The target was the CSD domain-containing protein from Lentilactobacillus.

Target sequence: MLYGKVKTYNAKNGFGFISQDRGDDLFFFKNAFHGEDYAKIVPGVRVGYVVVEGQKGPQAAKGKLLPKRVNNCIQNGIFVEYNY

Starting antibody Fv, numbered sequentially along each chain: VH: QVQLVESGGGVVRPGRSLRLSCAASGFTSNNGSYNWVRQAPGKGLEWVAYIGALGKTIYYRDSVKGRFTISRDDSKNTLYLQMNSLRTEDTAVYYCARSSWYLDKETGEPSAREVWGLGTTVTVSS VL: DIVMTQSPLSLSVTPGEPASISCRSSQSVVDSDGNTFLDWYLQKPGHSPQLLIYLVSFRASGVPDRFSGSGSGTEYTLKISRVEAEDVGVYYCMQSVSDSFTFGQGTKLEIK

This is the structural model for those sequences.
Amino acid sequence: MLYGKVKTYNAKNGFGFISQDRGDDLFFFKNAFHGEDYAKIVPGVRVGYVVVEGQKGPQAAKGKLLPKRVNNCIQNGIFVEYNY
Amino acid sequence: QVQLVESGGGVVRPGRSLRLSCAASGFTSNNGSYNWVRQAPGKGLEWVAYIGALGKTIYYRDSVKGRFTISRDDSKNTLYLQMNSLRTEDTAVYYCARSSWYLDKETGEPSAREVWGLGTTVTVSS
Amino acid sequence: DIVMTQSPLSLSVTPGEPASISCRSSQSVVDSDGNTFLDWYLQKPGHSPQLLIYLVSFRASGVPDRFSGSGSGTEYTLKISRVEAEDVGVYYCMQSVSDSFTFGQGTKLEIK
Repeated sequence: MLYGKVKTYNAKNGFGFISQDRGDDLFFFKNAFHGEDYAKIVPGVRVGYVVVEGQKGPQAAKGKLLPKRVNNCIQNGIFVEYNY
Repeated sequence: QVQLVESGGGVVRPGRSLRLSCAASGFTSNNGSYNWVRQAPGKGLEWVAYIGALGKTIYYRDSVKGRFTISRDDSKNTLYLQMNSLRTEDTAVYYCARSSWYLDKETGEPSAREVWGLGTTVTVSS
Repeated sequence: DIVMTQSPLSLSVTPGEPASISCRSSQSVVDSDGNTFLDWYLQKPGHSPQLLIYLVSFRASGVPDRFSGSGSGTEYTLKISRVEAEDVGVYYCMQSVSDSFTFGQGTKLEIK
């Protein structure tokens, strides 16, 4: 499984791009992500996926929304933590 | 500037072979998929063959299966069509086309981009 | 193969008037993931084809917004809201959902 984060997502059109941890940006359809009770797909969300050959180029498949890592950044004296 | 240039067309007798090339230039990655599309004189477009960006998925129209072979050499940025056992009905202009998913950095919108060559003419006649 | 049938095969339009081209598929052009691989192309006289619309309704880069695509099931439509002289050529629908891609027969658009 490969990893990256959602770079852009057009919810109206149902597709976007992943900024891969390694490699070029990767296209995805919203239907690459199924059966999850996570938050909506939005830019910045960490994802796991595989790459498949799409008709117009490489695209993500078997997408999973991942919990966001614990952010060690301190904001106003409080650790900020979020899950996505 | 992105560009596709086909070559290798010519006039041959039935049963002979030709190899078409499609030279790609100006592309910054190997993330495109390719099609060969042909057009007989005065006729419509006819899809011939497809090869995916990873070179693993390959499709052919039924009438060319077993006779034509599509391949790509990404080190040379070149697409090929090997055409064996040519028939008169293979007479056409042959286009290569490269498709990719594209992110428009100015609008932030995902899109598709497709580039076509100018074609190369194959004539199969007695 | 999936047969793509266009109607009309020829269309003569006064500049500024709308135009509509239908494309019917002999079977579904929706893939197993629910994506509809139905594209529209224009071939201007003396030129290579160019992509106009992909995935039924999305305009390719640089395509004017007077072009729109719609449809579902086996029926798809390309509309030009206001035909201009530069729109002359042959329009094709194309499916790429199967392992054998197919174009429609083409619709020739002319200016009256």

All structures and binding outcomes described here were computed predictions, and none was measured.

## Trial 1: VH A53L + VL V97Y

VH Ala53 in CDR-H2 rested against target Pro58, while VL Val97 in CDR-L3 only grazed target Gln55. Enlarging them to leucine and tyrosine was predicted to be very harmful relative to the starting design, which remained the template. No reliable binding pose emerged. Crowding was a plausible cause, but neither edit could be blamed individually.

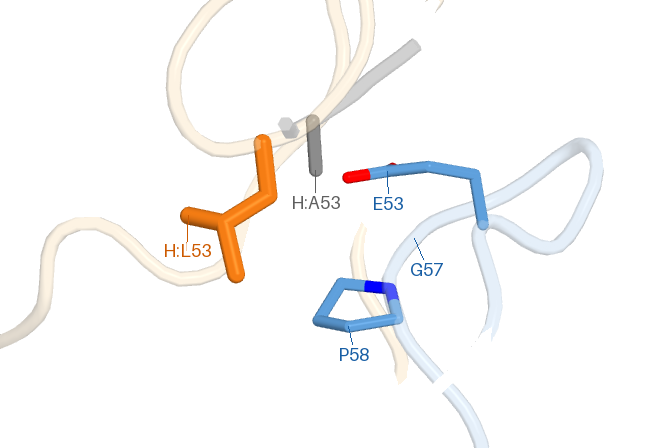
VH A53L is shown with the old side chain in gray, the new one in orange, and target Glu53, Gly57 and Pro58 in blue. Only one of the repeated predictions is pictured each time, with dashes for its possible hydrogen bonds; the description keeps to bonds found in a majority of the models.

## Trial 2: VH S33N + VH G108S

VH Ser33 in CDR-H1 hydrogen-bonded to the backbone of target Gln55, and VH Gly108 in CDR-H3 brushed target Thr8. The pair of edits was predicted to be harmless, but brought no gain and was dropped. VH Asn33 reached the backbones of target Gly54 and Gln55, while VH Ser108 stayed peripheral. VH Glu114 gained a salt bridge to target Lys56, but VH Trp101 lost its backbone bond to that lysine and VH Tyr50 its packing against target Gln55. These changes may have cancelled out.

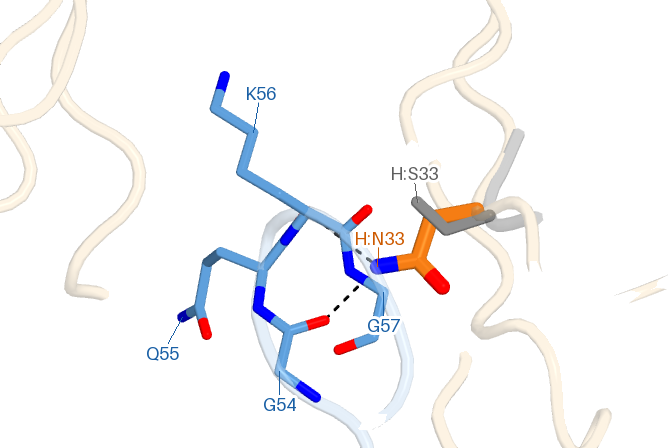
VH S33N is shown beside target Gly54, Gln55, Lys56 and Gly57.

## Trial 3: VH Y50M

VH Tyr50 in CDR-H2 lay against target Gln55 and hydrogen-bonded to the backbone of target Gly54. Methionine here outperformed the template in silico and was carried forward. It kept the packing and gave up the hydrogen bond, while VH Ser33 gained contact with target Lys56 and a bond to the backbone of target Gly57. A slimmer, flexible side chain probably let this target loop settle closer to CDR-H1.

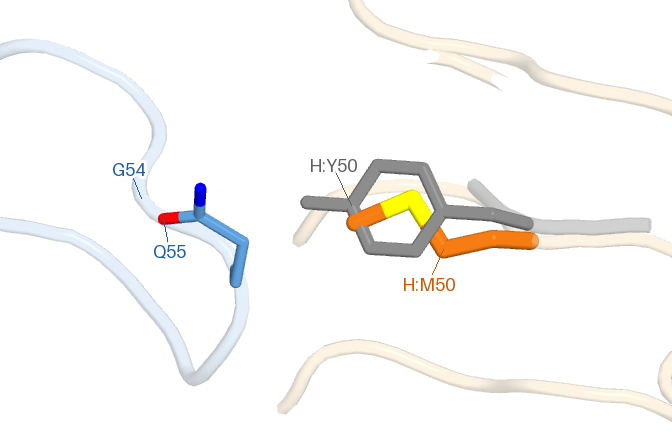
VH Y50M appears with target Gly54 and Gln55.

## Trial 4: VL D31N

This edit removed the charge of VL Asp31, a CDR-L1 residue with no lasting target contact. Predicted affinity was essentially unchanged, and the template stayed. The asparagine found no steady partner either, which likely explained the indifference. The bond from VH Ser33 to target Gln55 disappeared at no evident cost.

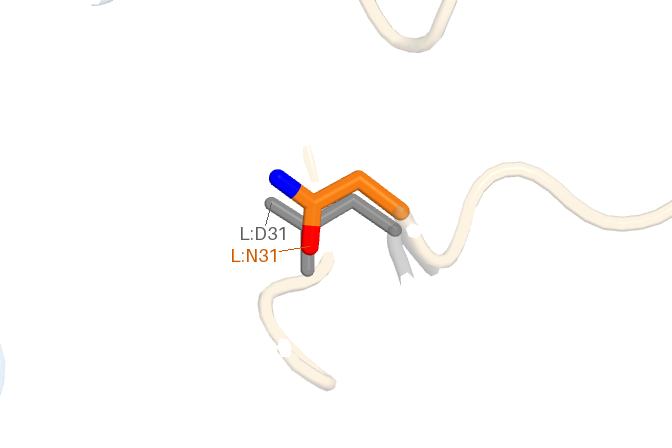
VL D31N is shown with no target residue near enough to draw.

## Trial 5: VH W101D + VL F101Y

VH Trp101 in CDR-H3 nestled against target Phe27, Phe29, Lys56 and Gly57, and shared a backbone hydrogen bond with that lysine. VL Phe101 in CDR-L3 merely skimmed target Gln55. With aspartate and tyrosine in their places, the design was far inferior by the score and had no dependable pose. Putting a small, charged group against an aromatic patch was the likelier culprit, although this trial did not separate the edits.

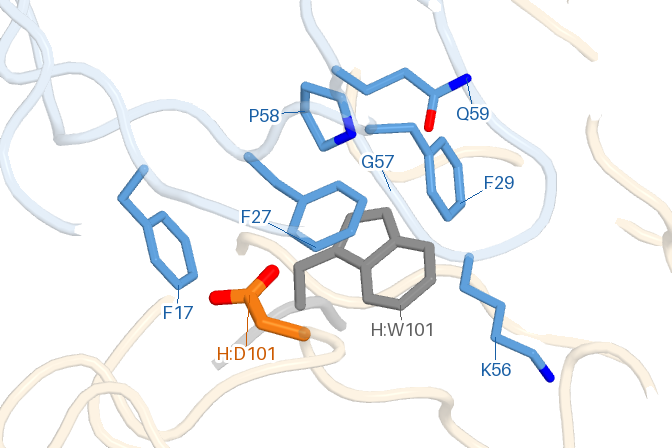
VH W101D is shown among target Phe17, Phe27, Phe29 and Lys56 through Gln59.

## Trial 6: VH Y102F + VL N35F

VH Tyr102 in CDR-H3 lightly touched target Phe17, and VL Asn35 in CDR-L1 leaned on target Phe29. Making both phenylalanine was predicted to diminish binding. VH Phe102 remained marginal, VL Phe35 packed against target Asn31 as well as Phe29, and VH Ser33 lost its bond to target Gln55. That same loss had been tolerated in trial 4, so the contacts offered no clear explanation.

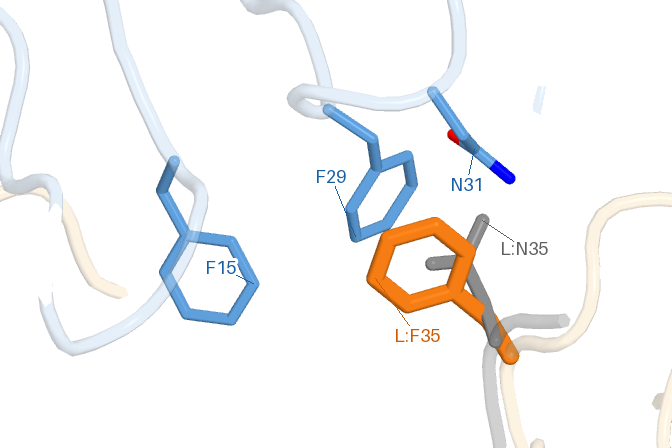
VL N35F appears beside target Phe15, Phe29 and Asn31.

## Trial 7: VH S33L + VH W101I

Leucine replaced VH Ser33, which bonded to the backbones of target Gln55 and Gly57, and isoleucine replaced VH Trp101 over target Phe27 and Phe29. The variant underperformed badly in silico and could not be placed on the target with confidence. It had given up both a hydrogen-bonding hydroxyl and a broad aromatic ring, and either loss could have been responsible.

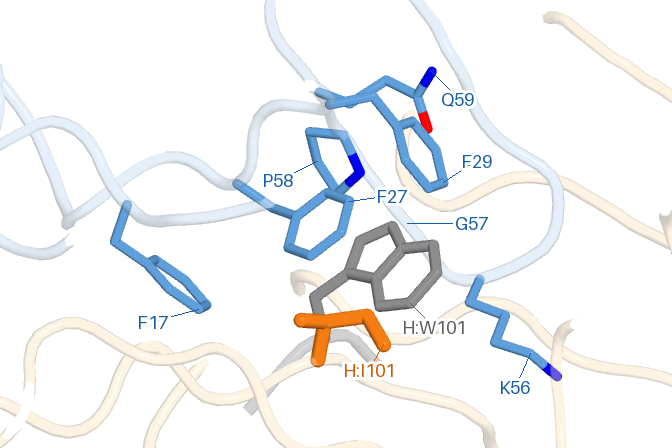
VH W101I, laid onto the template's pose, is shown with target Phe17, Phe27, Phe29 and Lys56 through Gln59.

## Trial 8: VH S29D + VH W101E

Acidic residues replaced VH Ser29 in CDR-H1, which just reached target Asp24, and VH Trp101, which faced the target's phenylalanines. Predicted affinity was much lower, and no convincing pose was found. Charge repulsion near target Asp24 was possible, as was a penalty for burying glutamate against aromatic rings, but their shares could not be separated.

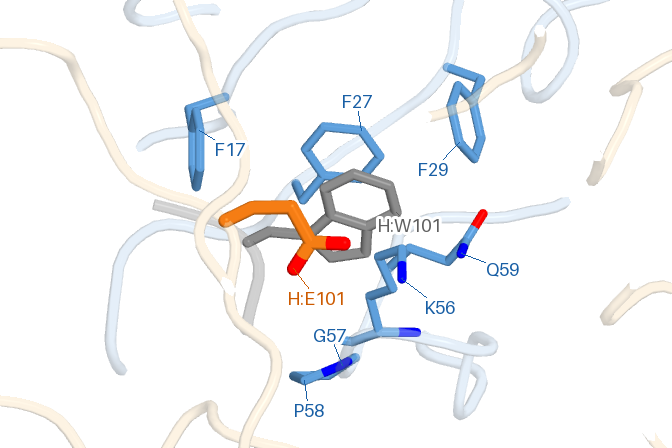
VH W101E is drawn with target Phe17, Phe27, Phe29 and Lys56 through Gln59.

## Trial 9: VH W101L

Here VH Trp101 alone became leucine, leaving a hydrophobic residue at the position that touched target Phe27, Phe29, Lys56 and Gly57. This single edit was predicted to be severely harmful, with no reliable complex resulting. Hydrophobicity alone was evidently insufficient. The large, flat indole was probably needed to span the gap between the target's aromatic patch and its Lys56 loop.

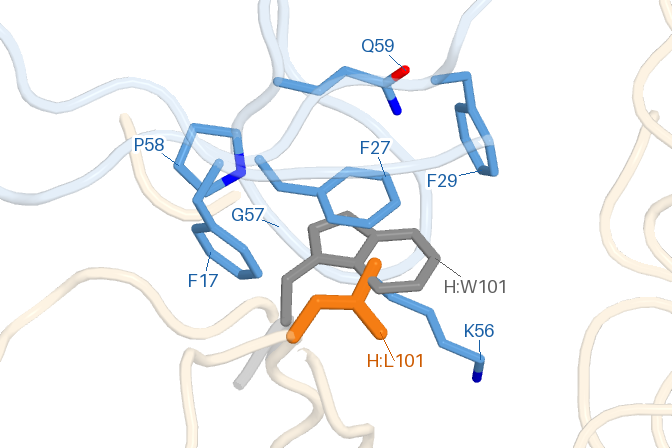
VH W101L appears among target Phe17, Phe27, Phe29 and Lys56 through Gln59.

## Trial 10: VH S33Y + VH G108Y

Tyrosines replaced VH Ser33, which contacted target Gln55, Lys56 and Gly57, and VH Gly108, at the fringe of target Thr8. The result was inferior to the template by the score. VH Tyr108 packed against target Thr8, and VH Tyr33 lay along the target loop, still bonded to its Gln55. However, VH Met50 lost its packing on target Gln55, and VH Ser99 and Ser100 lost their hold on target Lys56. The extra bulk may have displaced the loop from its existing partners.

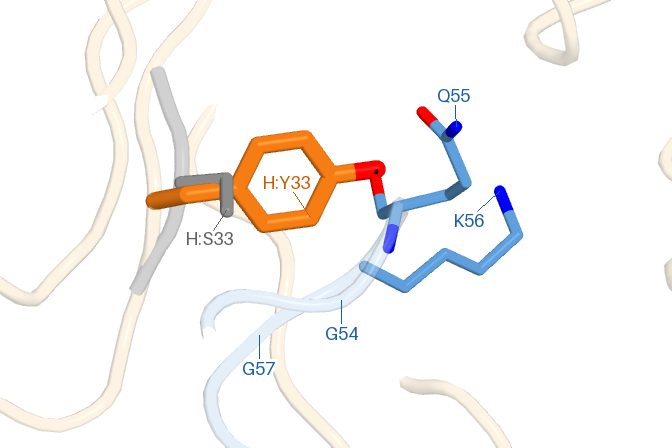
VH S33Y is drawn beside target Gly54, Gln55, Lys56 and Gly57.

## Trial 11: VH S99E

VH Ser99 in CDR-H3 sat against target Lys56, so glutamate placed an opposite charge beside the lysine. The edit was predicted to diminish binding. A salt bridge did form, but hydrogen bonds from VH Ser33 to target Gln55 and from VH Trp101 to target Lys56 were lost. The lysine already had a partner in VL Asp39, and fitting a longer, charged side chain here probably cost more than it returned.

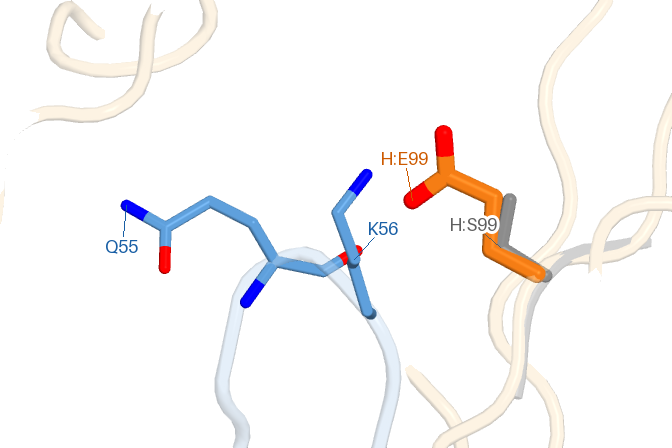
VH S99E is shown next to target Gln55 and Lys56.

## Trial 12: VH S99A

Alanine removed just the hydroxyl of VH Ser99, beside target Lys56. The variant was about level with the template by the score and was not kept. Packing against the lysine persisted and VH Glu114 gained a salt bridge to it, while VH Ser33 lost its bond to target Gln55. Small size seemed to matter more here than the hydroxyl.

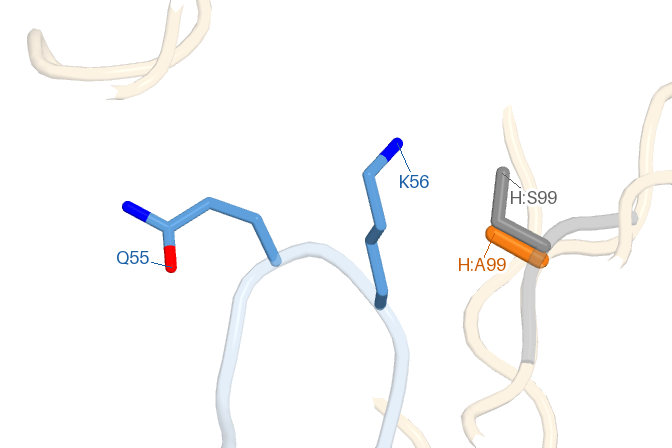
VH S99A appears with target Gln55 and Lys56.

## Trial 13: VH W101I

Isoleucine again replaced VH Trp101 between the target's phenylalanines and its Lys56 loop, now as the only edit. Predicted affinity was far lower, and the pose was uncertain. This edit was therefore enough to produce a drop like that of trial 7. Like leucine, isoleucine presumably lacked the indole's reach and flat face.

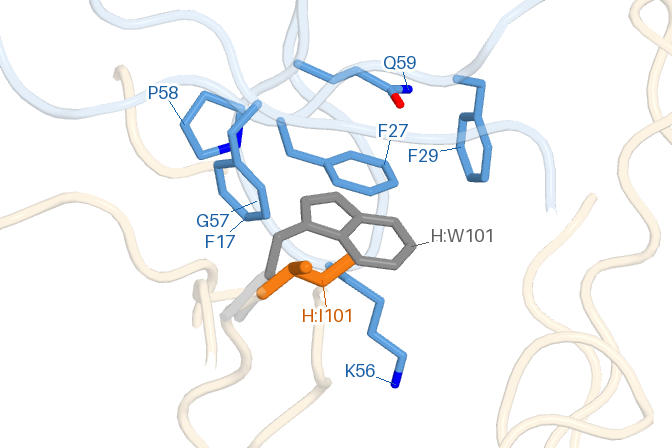
VH W101I is shown near target Phe17, Phe27, Phe29 and Lys56 through Gln59.

## Trial 14: VH L54F + VH Y102V

VH Leu54 in CDR-H2 touched target Glu53 and hydrogen-bonded to it through its own backbone, while VH Tyr102 grazed target Phe17. Together, phenylalanine and valine were predicted to boost binding, and both entered the template. VH Phe54 kept the leucine's contacts and extended onto target Val51 and Pro58. VH Val102 stayed marginal, and VH Ser33 lost its bond to target Gln55. Broader hydrophobic packing by the new ring was the likeliest explanation, though neither edit was tested alone.

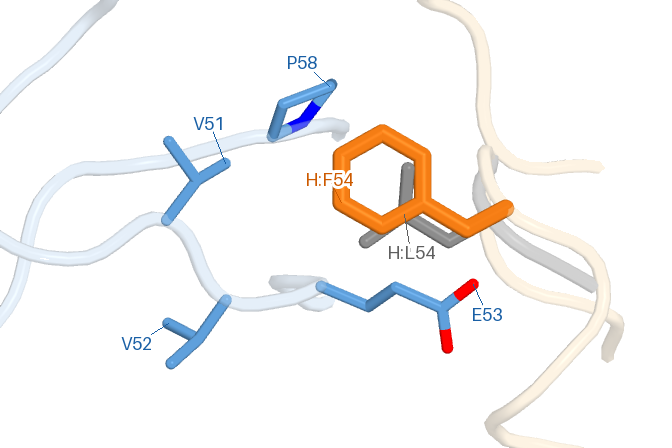
VH L54F is drawn with target Val51, Val52, Glu53 and Pro58.

## Trial 15: VH K56R

VH Lys56 in CDR-H2 used its backbone to hydrogen-bond to target Glu53. Arginine was predicted to be harmless but no better, and was not adopted. The same bond remained, as was reasonable for a main-chain contact and a swap that preserved charge.

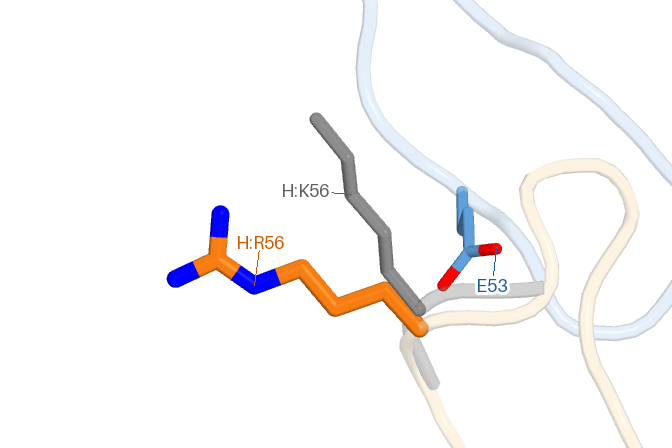
VH K56R is shown beside target Glu53.

## Trial 16: VL F58N + VL F101Y

VL Phe58 in CDR-L2 lay against target Asn13 and Phe15, and VL Phe101 had only glancing contact with target Gln55. With asparagine and tyrosine, the design was superior by the score and became the template. VL Asn58 hydrogen-bonded to target Asn13 while still touching Phe15, and VL Tyr101 remained peripheral. VH Ser33 regained its bond to target Gln55, although VH Met50 and Thr57 lost packing against target Gln55 and Glu53, respectively. Pairing one amide with another plausibly helped, but the gain belonged to the two edits together.

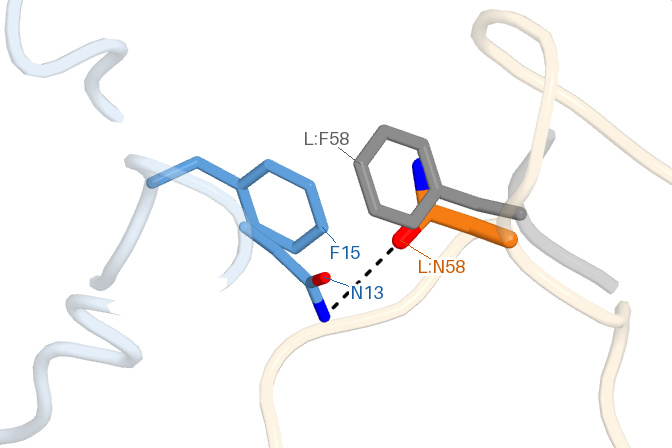
VL F58N appears with target Asn13 and Phe15.

## Trial 17: VH K56S + VH S99T

Serine replaced VH Lys56, whose backbone bonded to target Glu53, and threonine replaced VH Ser99 against target Lys56. Predicted affinity hardly moved, so the template stood. VH Ser56 added a side-chain bond to target Glu53, VH Thr99 still touched the target lysine, and VH Met50 and Thr57 recovered their packing. VH Ser100, however, lost its backbone bond to target Lys56, perhaps offsetting those gains.

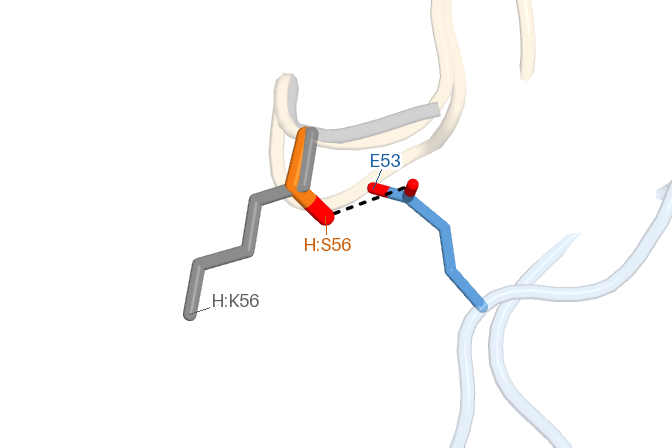
VH K56S is drawn next to target Glu53.

## Trial 18: VH G52R + VL N58R

Arginines replaced VH Gly52 in CDR-H2, which scarcely contacted target Glu53, and VL Asn58, which engaged target Asn13 and Phe15. The variant underperformed the template in silico by a wide margin. VH Arg52 formed a salt bridge with target Glu53 and pressed against target Gly54 and Gln55, while VL Arg58 bonded to target Lys12 and Asn13 but left Phe15. Meanwhile, VH Ala53 lost its backbone bond to target Glu53, and VH Ser33 lost contacts with target Gly54 and Lys56. The long side chains may have disrupted a close fit, though either could have dominated.

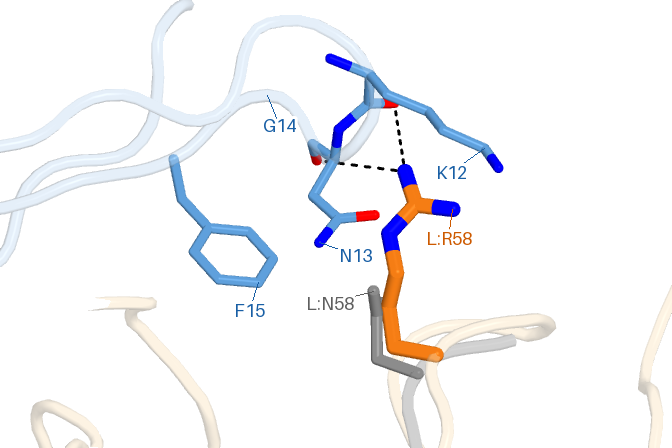
VL N58R is shown with target Lys12, Asn13, Gly14 and Phe15.

## The final design and what the target wants

The best design was the template from trial 16, carrying VH Y50M + L54F + Y102V and VL F58N + F101Y. It was far superior to the start by the score, and its interface was predicted with confidence.

Final sequence: VH: QVQLVESGGGVVRPGRSLRLSCAASGFTSNNGSYNWVRQAPGKGLEWVAMIGAFGKTIYYRDSVKGRFTISRDDSKNTLYLQMNSLRTEDTAVYYCARSSWVLDKETGEPSAREVWGLGTTVTVSS VL: DIVMTQSPLSLSVTPGEPASISCRSSQSVVDSDGNTFLDWYLQKPGHSPQLLIYLVSNRASGVPDRFSGSGSGTEYTLKISRVEAEDVGVYYCMQSVSDSYTFGQGTKLEIK

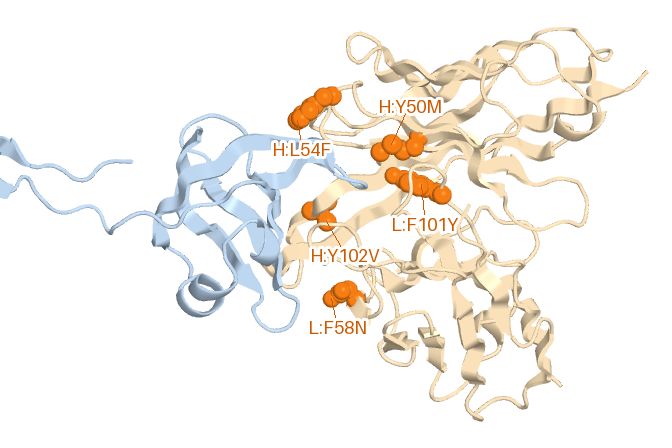
The final complex is shown with the target in pale blue, the binder in pale orange, and side chains that differ from the start as orange spheres.

Above all, the predictions favored keeping VH Trp101 against target Phe27, Phe29 and the Lys56 loop. Around that loop they favored small, neutral residues: serine or asparagine at VH 33, and serine, alanine or threonine at VH 99. Methionine was preferred to tyrosine at VH 50. The CDR-H2 backbone held target Glu53, leaving the VH 56 side chain fairly free. VL Asp39 paired with target Lys56, and VH Leu103 and Pro110 covered target Phe17, although these positions were never varied.

At the edges, paired edits suggested an aromatic ring at VH 54 for target Val51 and Pro58, and a short amide at VL 58 for target Asn13. The predictions argued against aliphatic or acidic replacements for VH Trp101, glutamate at VH 99 and, less certainly, bulk at VH 33, 52 or 53. They favored preserving the close fit around the target loop over adding salt bridges or packing at its expense.